Q: A lone tryptophan marks the binding site on this target, a HEPN AbiU2-like domain-containing protein from Nitrospirota.

The target is: MTQAAPPVDYLGLGRQLAGLLGASLEGASADAMKELARAYDPSANEARISAEVFIFHKYLIVQACVGAFPESHVERVIGGLFAALNEKATGLQFSQERQDAMEQMWQMRAKQFDAPFTKDREHFLDEAADPTYWKQSITRFCQNVCEVEQPPDIWAGGKGPSHEASQCVTAAIDRLVSAMREMNRLHFSHLA

The starting 64-residue minibinder is: MSDEEFLEELLELLELYEESKGTKKSIYYRFRIYYLIGYYYFSRYRRSDFSEDEVYNIFAEFIF

Modelled complex:
């Protein structure tokens, strides 16, 4: 038999991931961030909240892809996501300067979300050991949304905004991972 | 970020990348290296003329 497996449609998978990213802006995580930002500043900038939610969920999707998709494919799946987002920017006729500005902020934020992980190298190497691993990245995300310089003994007060935000973001992570595991099953289980 | 801070962080990530070869973690470290290089490049060369608020508005146009 000379049948070959069909080629993987990395851009098609990327478009599905872009769809999940777009949906995150309408979900409970986005609503929680709006409530959090407004608790700190009733006049909080809607564009900031939306941009920061978009960027953080893009980061979450990239990180979750590494866990969800086969090692031999995952980089190309992530490349498909970036290509799908570039298609949208091109379709909106964004100038190169505007595209570069978005890219600059994306890279600055992605580094910020990774910074606690870099400085806590041993926790990184023990994937199951530290339940607070995501909380440091979630805290930075919340700081960005709220424009707070001093993160907060308000987290130590029990039911503070970061606790509710972390629950909503954790639920969003679970939904993203579940969706990606289904994508993996549908597209890659026969290739393993 | 300073040139020294960049080199220190880059060398640490490259070591982690080499230790992780043959596992999925290597892909994670490769993206962390890409983000670090991108951040250093933009911070050093100050490429964007837009304020942070202007970039938020650009994202809002992209999103909606």
């Amino acid at each position: 038999m000379t049948q070959a497996a069909p080629p993987v449609d990395y851009l098609g998978l990327g478009r599905q991931l872009a769809g999940l990213l777009g949906a995150s802006l309408e979900g409970a995580s986005a609503d929680a961030m709006k409530e959090l930002a407004r608790a700190y500043d009733p006049s909080a900038n809607e564009a900031r909240i939306s941009a920061e939610v978009f960027i953080f969920h893009k980061y979450l999707i990239v990180q979750a892809c590494v866990g969800a998709f086969p090692e031999s494919h995952v980089e190309r799946v992530i490349g498909g996501l970036f290509a799908a987002l570039n298609e949208k920017a091109t379709g909106l006729q964004f100038s190169q300067e505007r595209q570069d500005a978005m890219e600059q902020m994306w890279q600055m934020r992605a580094k910020q979300f990774d910074a606690p992980f870099t400085k806590d190298r041993e926790h990184f190497l023990d994937e199951a050991a530290d339940p607070t691993y995501w909380k440091q990245s979630i805290t930075r995300f919340c700081q960005n949304v709220c424009e707070v310089e001093q993160p907060p003994d308000i987290w130590a007060g029990g039911k503070g905004p970061s606790h509710e935000a972390s629950q909503c973001v954790t639920a969003a992570i679970d939904r993203l991972v579940s969706a990606m595991r289904e994508m993996n099953r549908l597209h890659f289980s026969h290739l393993a | 970020m300073s040139d020294e801070e960049f080199l220190e962080e880059l060398l640490e990530l490259l070591e982690l990348y080499e230790e992780s070869k043959g596992t999925k973690k290597s892909i994670y470290y490769r993206f962390r290296i890409y983000y670090l290089i991108g951040y250093y490049y933009f911070s050093r060369y100050r490429r964007s003329d837009f304020s942070e608020d202007e970039v938020y508005n650009i994202f809002a146009e992209f999103i909606f």

How should I read each step?

A: The structures are modelled, so every effect on binding is a prediction, not a measurement. Each step makes substitutions in the incumbent, the best binder so far, and only improvements carry forward.

Q: Will R to K at position 30 and F to L at position 50 let the binder engage more strongly?

A: No, predicted binding is about as strong. Lysine keeps the salt bridge to target E75, while leucine only grazes target E97 and A101, where phenylalanine packed.

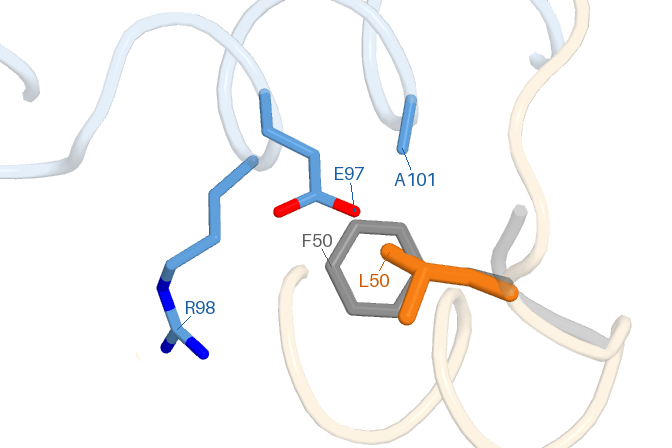
F to L at position 50 beside E97, R98 and A101, with the old side chain gray, the new orange and target residues blue. The close-ups each come from a single predicted structure, whose polar contacts are dashed; the text goes by what most predictions agree on, which may be fewer bonds.

Q: Do F to N at position 31, R to S at position 32 and S to F at position 48 weaken or strengthen binding?

A: They strengthen predicted binding, giving a new incumbent. Asparagine gives up packing against target E75, I78 and F82, and serine replaces a salt bridge to target D114 with a hydrogen bond. Binder F48 trades a backbone hydrogen bond for packing against target D100, A101 and Q104. No substitution earns the credit alone.

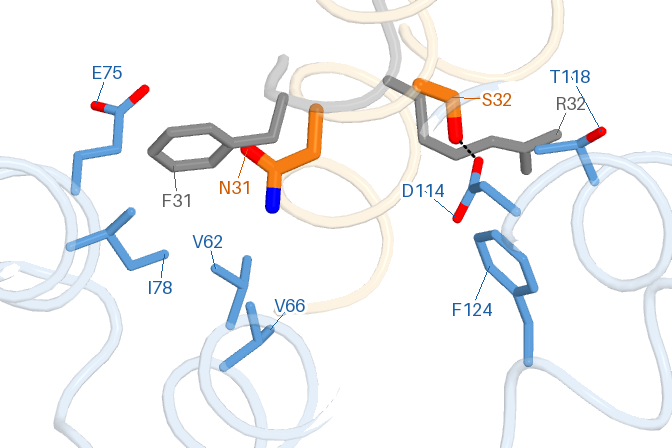
R to S at position 32 and F to N at position 31, near target I78 and D114.

Q: Are K to R at position 25 and Y to A at position 35 bad news?

A: Yes, very bad news for predicted binding. Binder Y35 lies against target W106, the site's tryptophan, plus A110, K111 and D114. Alanine scarcely reaches that patch, and arginine merely brushes target F124. The missing ring is the likelier cause.

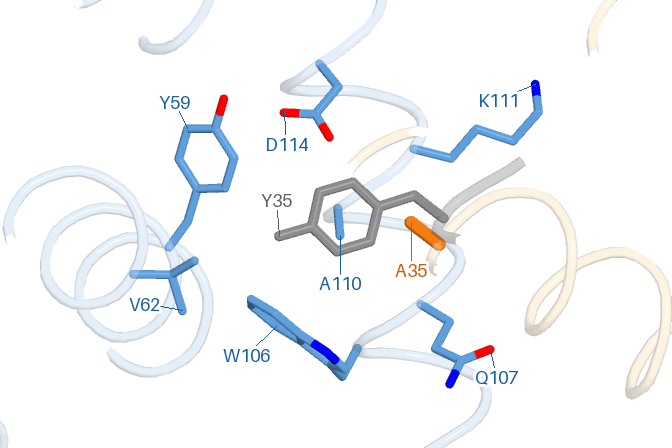
Y to A at position 35, near target W106 and K111.

Q: Any penalty from F to Y at position 42 and R to G at position 46?

A: None predicted, and no bonus either. Tyrosine extends the packing from target Q104 to Q107 and M108, while binder position 46 makes no lasting contact either way.

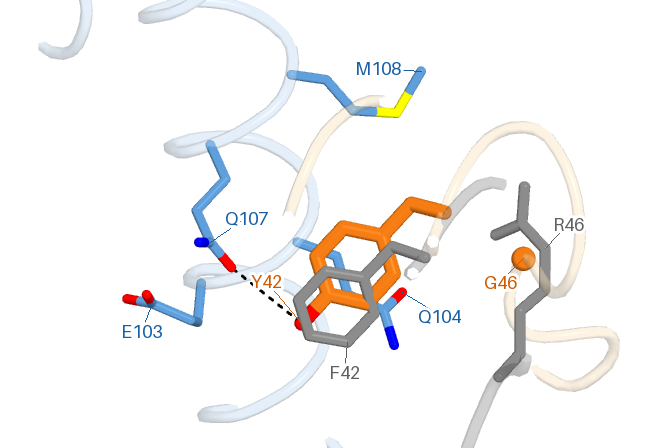
F to Y at position 42 and R to G at position 46, near target Q104.

Q: Should Y to W at position 28 and Y to D at position 56 go into affinity maturation?

A: No, they seem to undermine predicted binding severely. The variant cannot be placed reliably, so its contacts are unknown. Binder Y56 normally packs against target A51 and M105 and hydrogen-bonds to E52 and R109. A short, negative aspartate plausibly suits that spot poorly, though tryptophan may contribute.

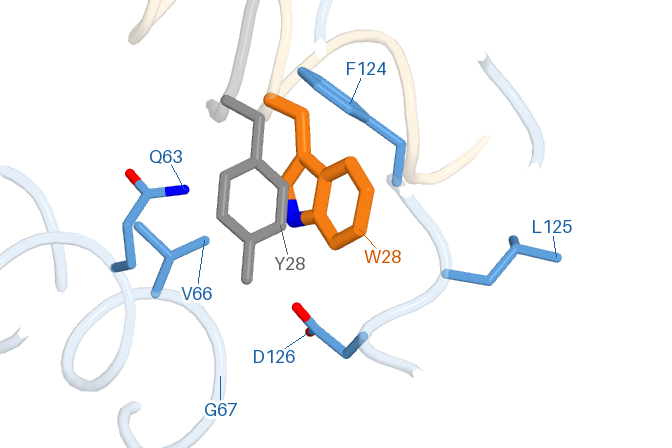
Y to W at position 28, laid onto the earlier pose near target Q63, V66 and F124.

Q: Will E to N at position 19 and R to K at position 46 tighten the grip?

A: No, the modelled grip is similar. Neither position holds the target steadily, before or after.

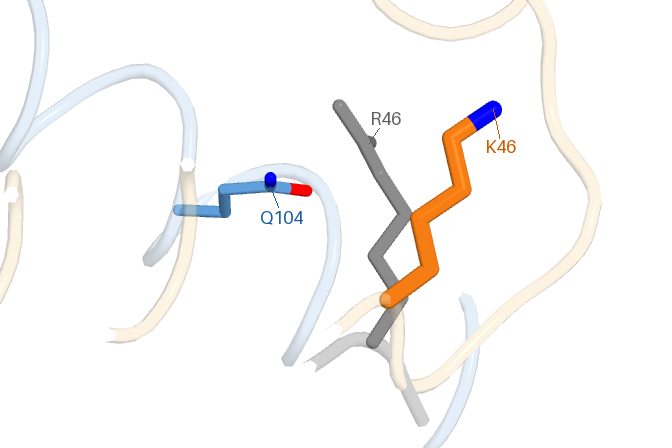
R to K at position 46, near target Q104.

Q: Do K to F at position 24 and F to M at position 62 weaken or strengthen binding?

A: They weaken it in the prediction. Phenylalanine cannot donate lysine's hydrogen bonds to the target backbone at V66 and F69. Methionine still meets target F54, F94 and M102 and adds L92, but loses L85, K88 and A89. Either loss could matter.

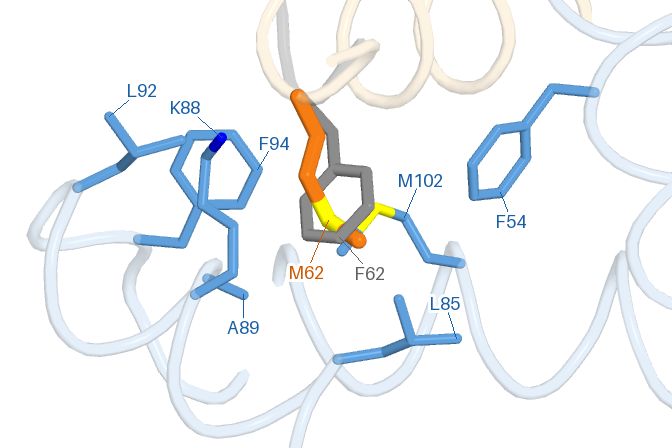
F to M at position 62, among target F54, F94 and M102.

Q: Are Y to I at position 28 and F to K at position 62 bad news?

A: Yes, predicted binding falls. Isoleucine keeps target V66, exchanging Q63 and F124 for R121. Lysine abandons phenylalanine's largely hydrophobic pocket and just skims target L92, probably because burying a charge is costly.

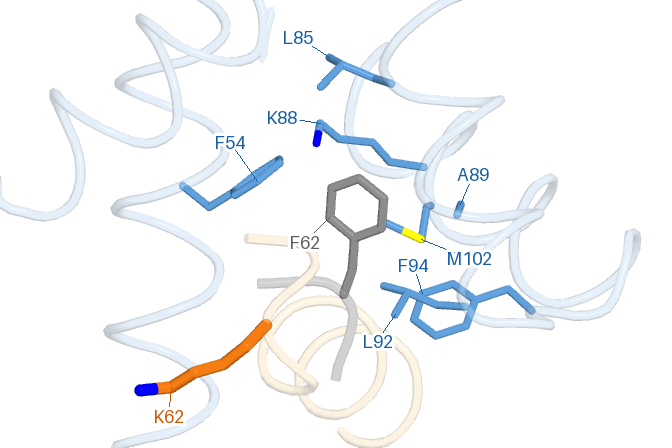
F to K at position 62, near target F54 and L92.

Q: Any penalty from L to V at position 13 and F to G at position 64?

A: Neither penalty nor bonus is predicted. The smaller residues lose packing against target T118 and S50, respectively. New hydrogen bonds from binder N31 and Y35 to target Q63 may compensate.

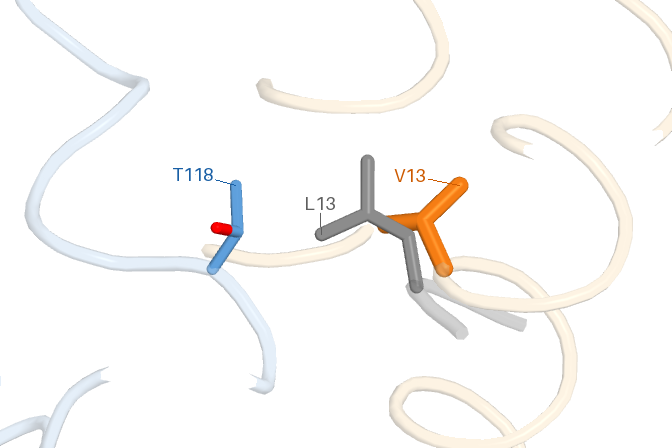
L to V at position 13, near target T118.

Q: Should R to G at position 46 and F to Y at position 50 go forward?

A: They are optional: predicted binding seems unaffected, so the incumbent stays. Glycine hardly meets target Q104, and tyrosine reproduces phenylalanine's packing against target E97, R98 and A101.

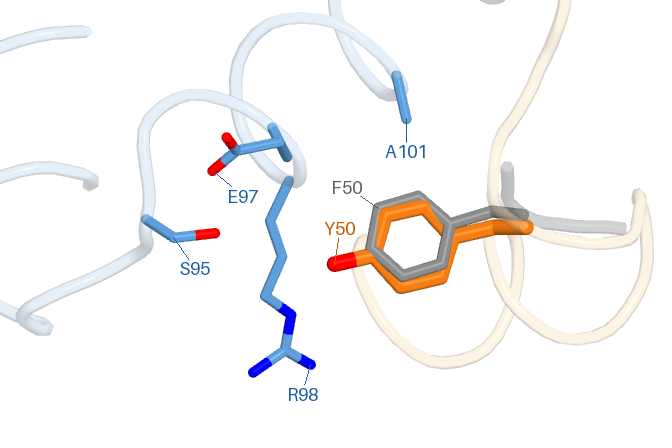
F to Y at position 50, beside target E97, R98 and A101.

Q: Will K to R at position 24, Y to W at position 28 and F to K at position 42 make engagement stronger?

A: No, it is predicted to be weaker. Arginine keeps the hydrogen bonds to the target backbone, tryptophan adds one to target Q63, and lysine still lies against target Q104. These contacts don't explain the decline.

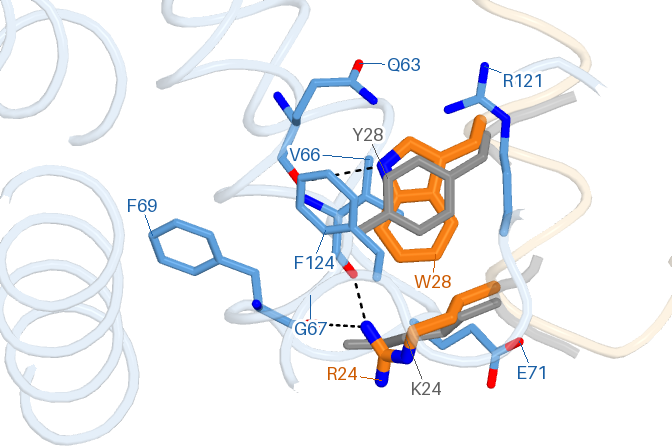
Y to W at position 28 and K to R at position 24, near target Q63, V66 and F69.

Q: Do K to M at position 24 and F to T at position 42 weaken or strengthen binding?

A: They weaken computed binding. Threonine gains hydrogen bonds to target Q104, but methionine loses those to target V66 and F69. That loss may matter, though both this step and the previous one also remove the ring at binder position 42.

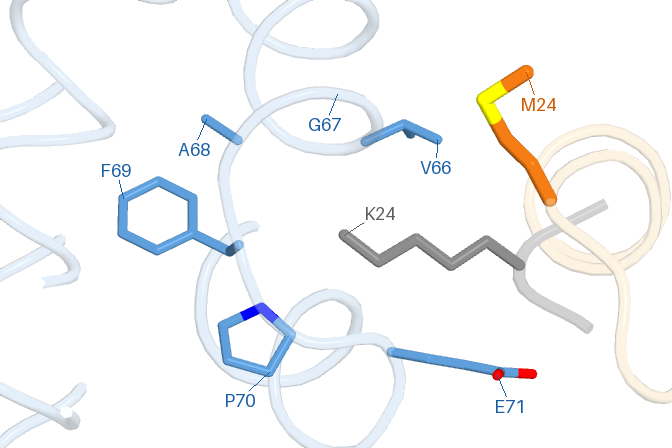
K to M at position 24, near target V66 and F69.

Q: Are Y to L at position 28 and F to Y at position 42 bad news?

A: No, they are good news for predicted binding and join the incumbent. Leucine keeps hydrophobic contact with target V66 and F124, exchanging Q63 for R121, while tyrosine adds target Q107. That tyrosine appeared earlier in a neutral pair, which hints at leucine's fit without isolating it.

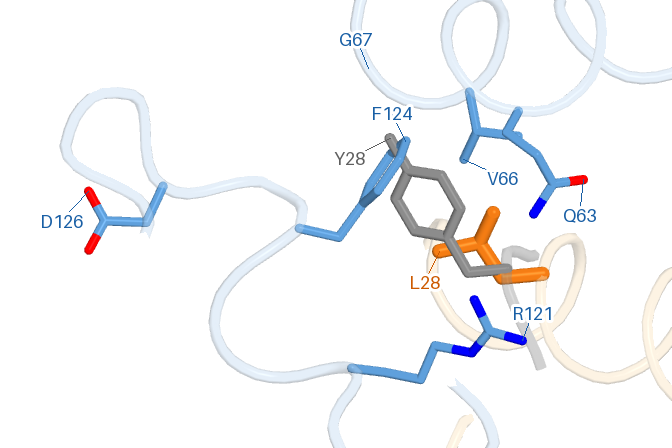
Y to L at position 28, among target V66, R121 and F124.

Q: Any penalty from R to P at position 30, L to Y at position 36 and F to V at position 59?

A: Yes, a large predicted penalty. Proline removes the salt bridge to target E75 and may distort the binder's second helix. Valine loses phenylalanine's reach to target I55 and M105, while tyrosine keeps leucine's contact with target K111. Proline and valine are both suspects.

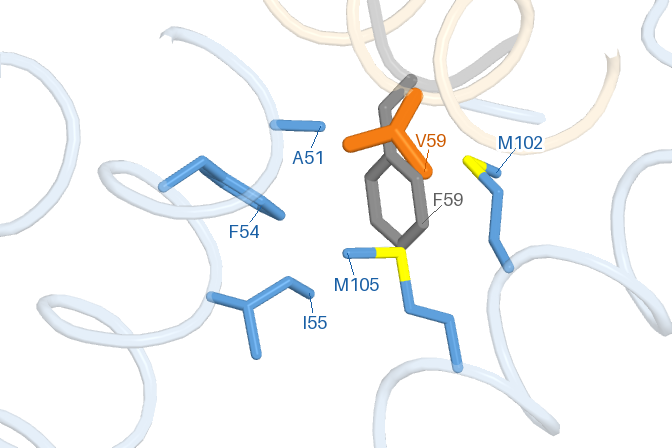
F to V at position 59, near target F54, I55 and M105.

Q: Should R to G at position 46 and R to F at position 47 go into affinity maturation?

A: Yes, they seem to boost predicted binding, and both are kept. The arginines made little contact. Now glycine's backbone hydrogen-bonds to target Q104, and phenylalanine covers target Q104 and M105. Earlier pairs containing this glycine were neutral, so the ring's hydrophobic packing is the likelier contributor.

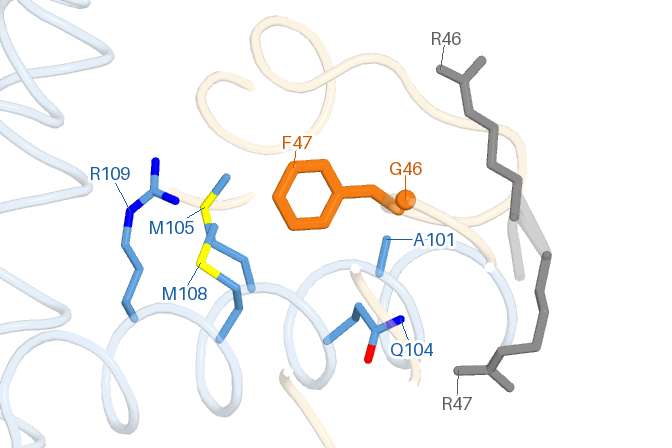
R to F at position 47 and R to G at position 46 near target Q104 and M105, with the old binder laid onto the new pose.

Q: Will Y to W at position 35 and F to T at position 48 let the binder engage more strongly?

A: No, about as strongly in the model. Tryptophan additionally reaches target Y59, V62 and Q107, while threonine trades packing against target D100 and Q104 for a backbone hydrogen bond to Q104. The effects may cancel.

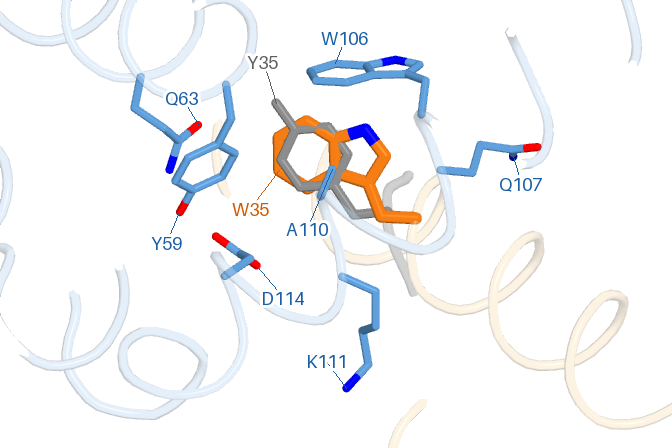
Y to W at position 35, near target Y59 and W106.

Q: Which design is best overall?

A: The incumbent carrying L28, N31, S32, Y42, G46, F47 and F48. It has a confidently modelled interface and is predicted to bind far better than the start.

Its sequence is: MSDEEFLEELLELLELYEESKGTKKSILYRNSIYYLIGYYYYSRYGFFDFSEDEVYNIFAEFIF

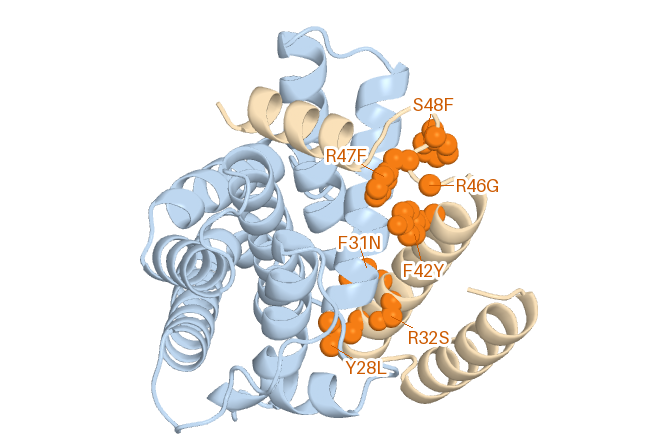
The final complex, with the target pale blue, the binder pale orange and side chains that differ from the start as orange spheres.

Q: What does this target want from a binder?

A: Substitutions came in groups, so individual preferences are inferred. The predictions favor aromatic binder residues at position 35 against target W106, at 56 beside target E52 and M105, and at 59 and 62 around target F54 and M102. They also favor binder K24 bonding to the target backbone, L28 against target V66, a positive residue at 30 facing target E75, and rings at 42 and 47 around target Q104.

Binder positions 13, 19, 50 and 64 look tolerant. The predictions argue against shrinking the aromatic anchors, replacing them with charged residues, or putting proline in the second helix.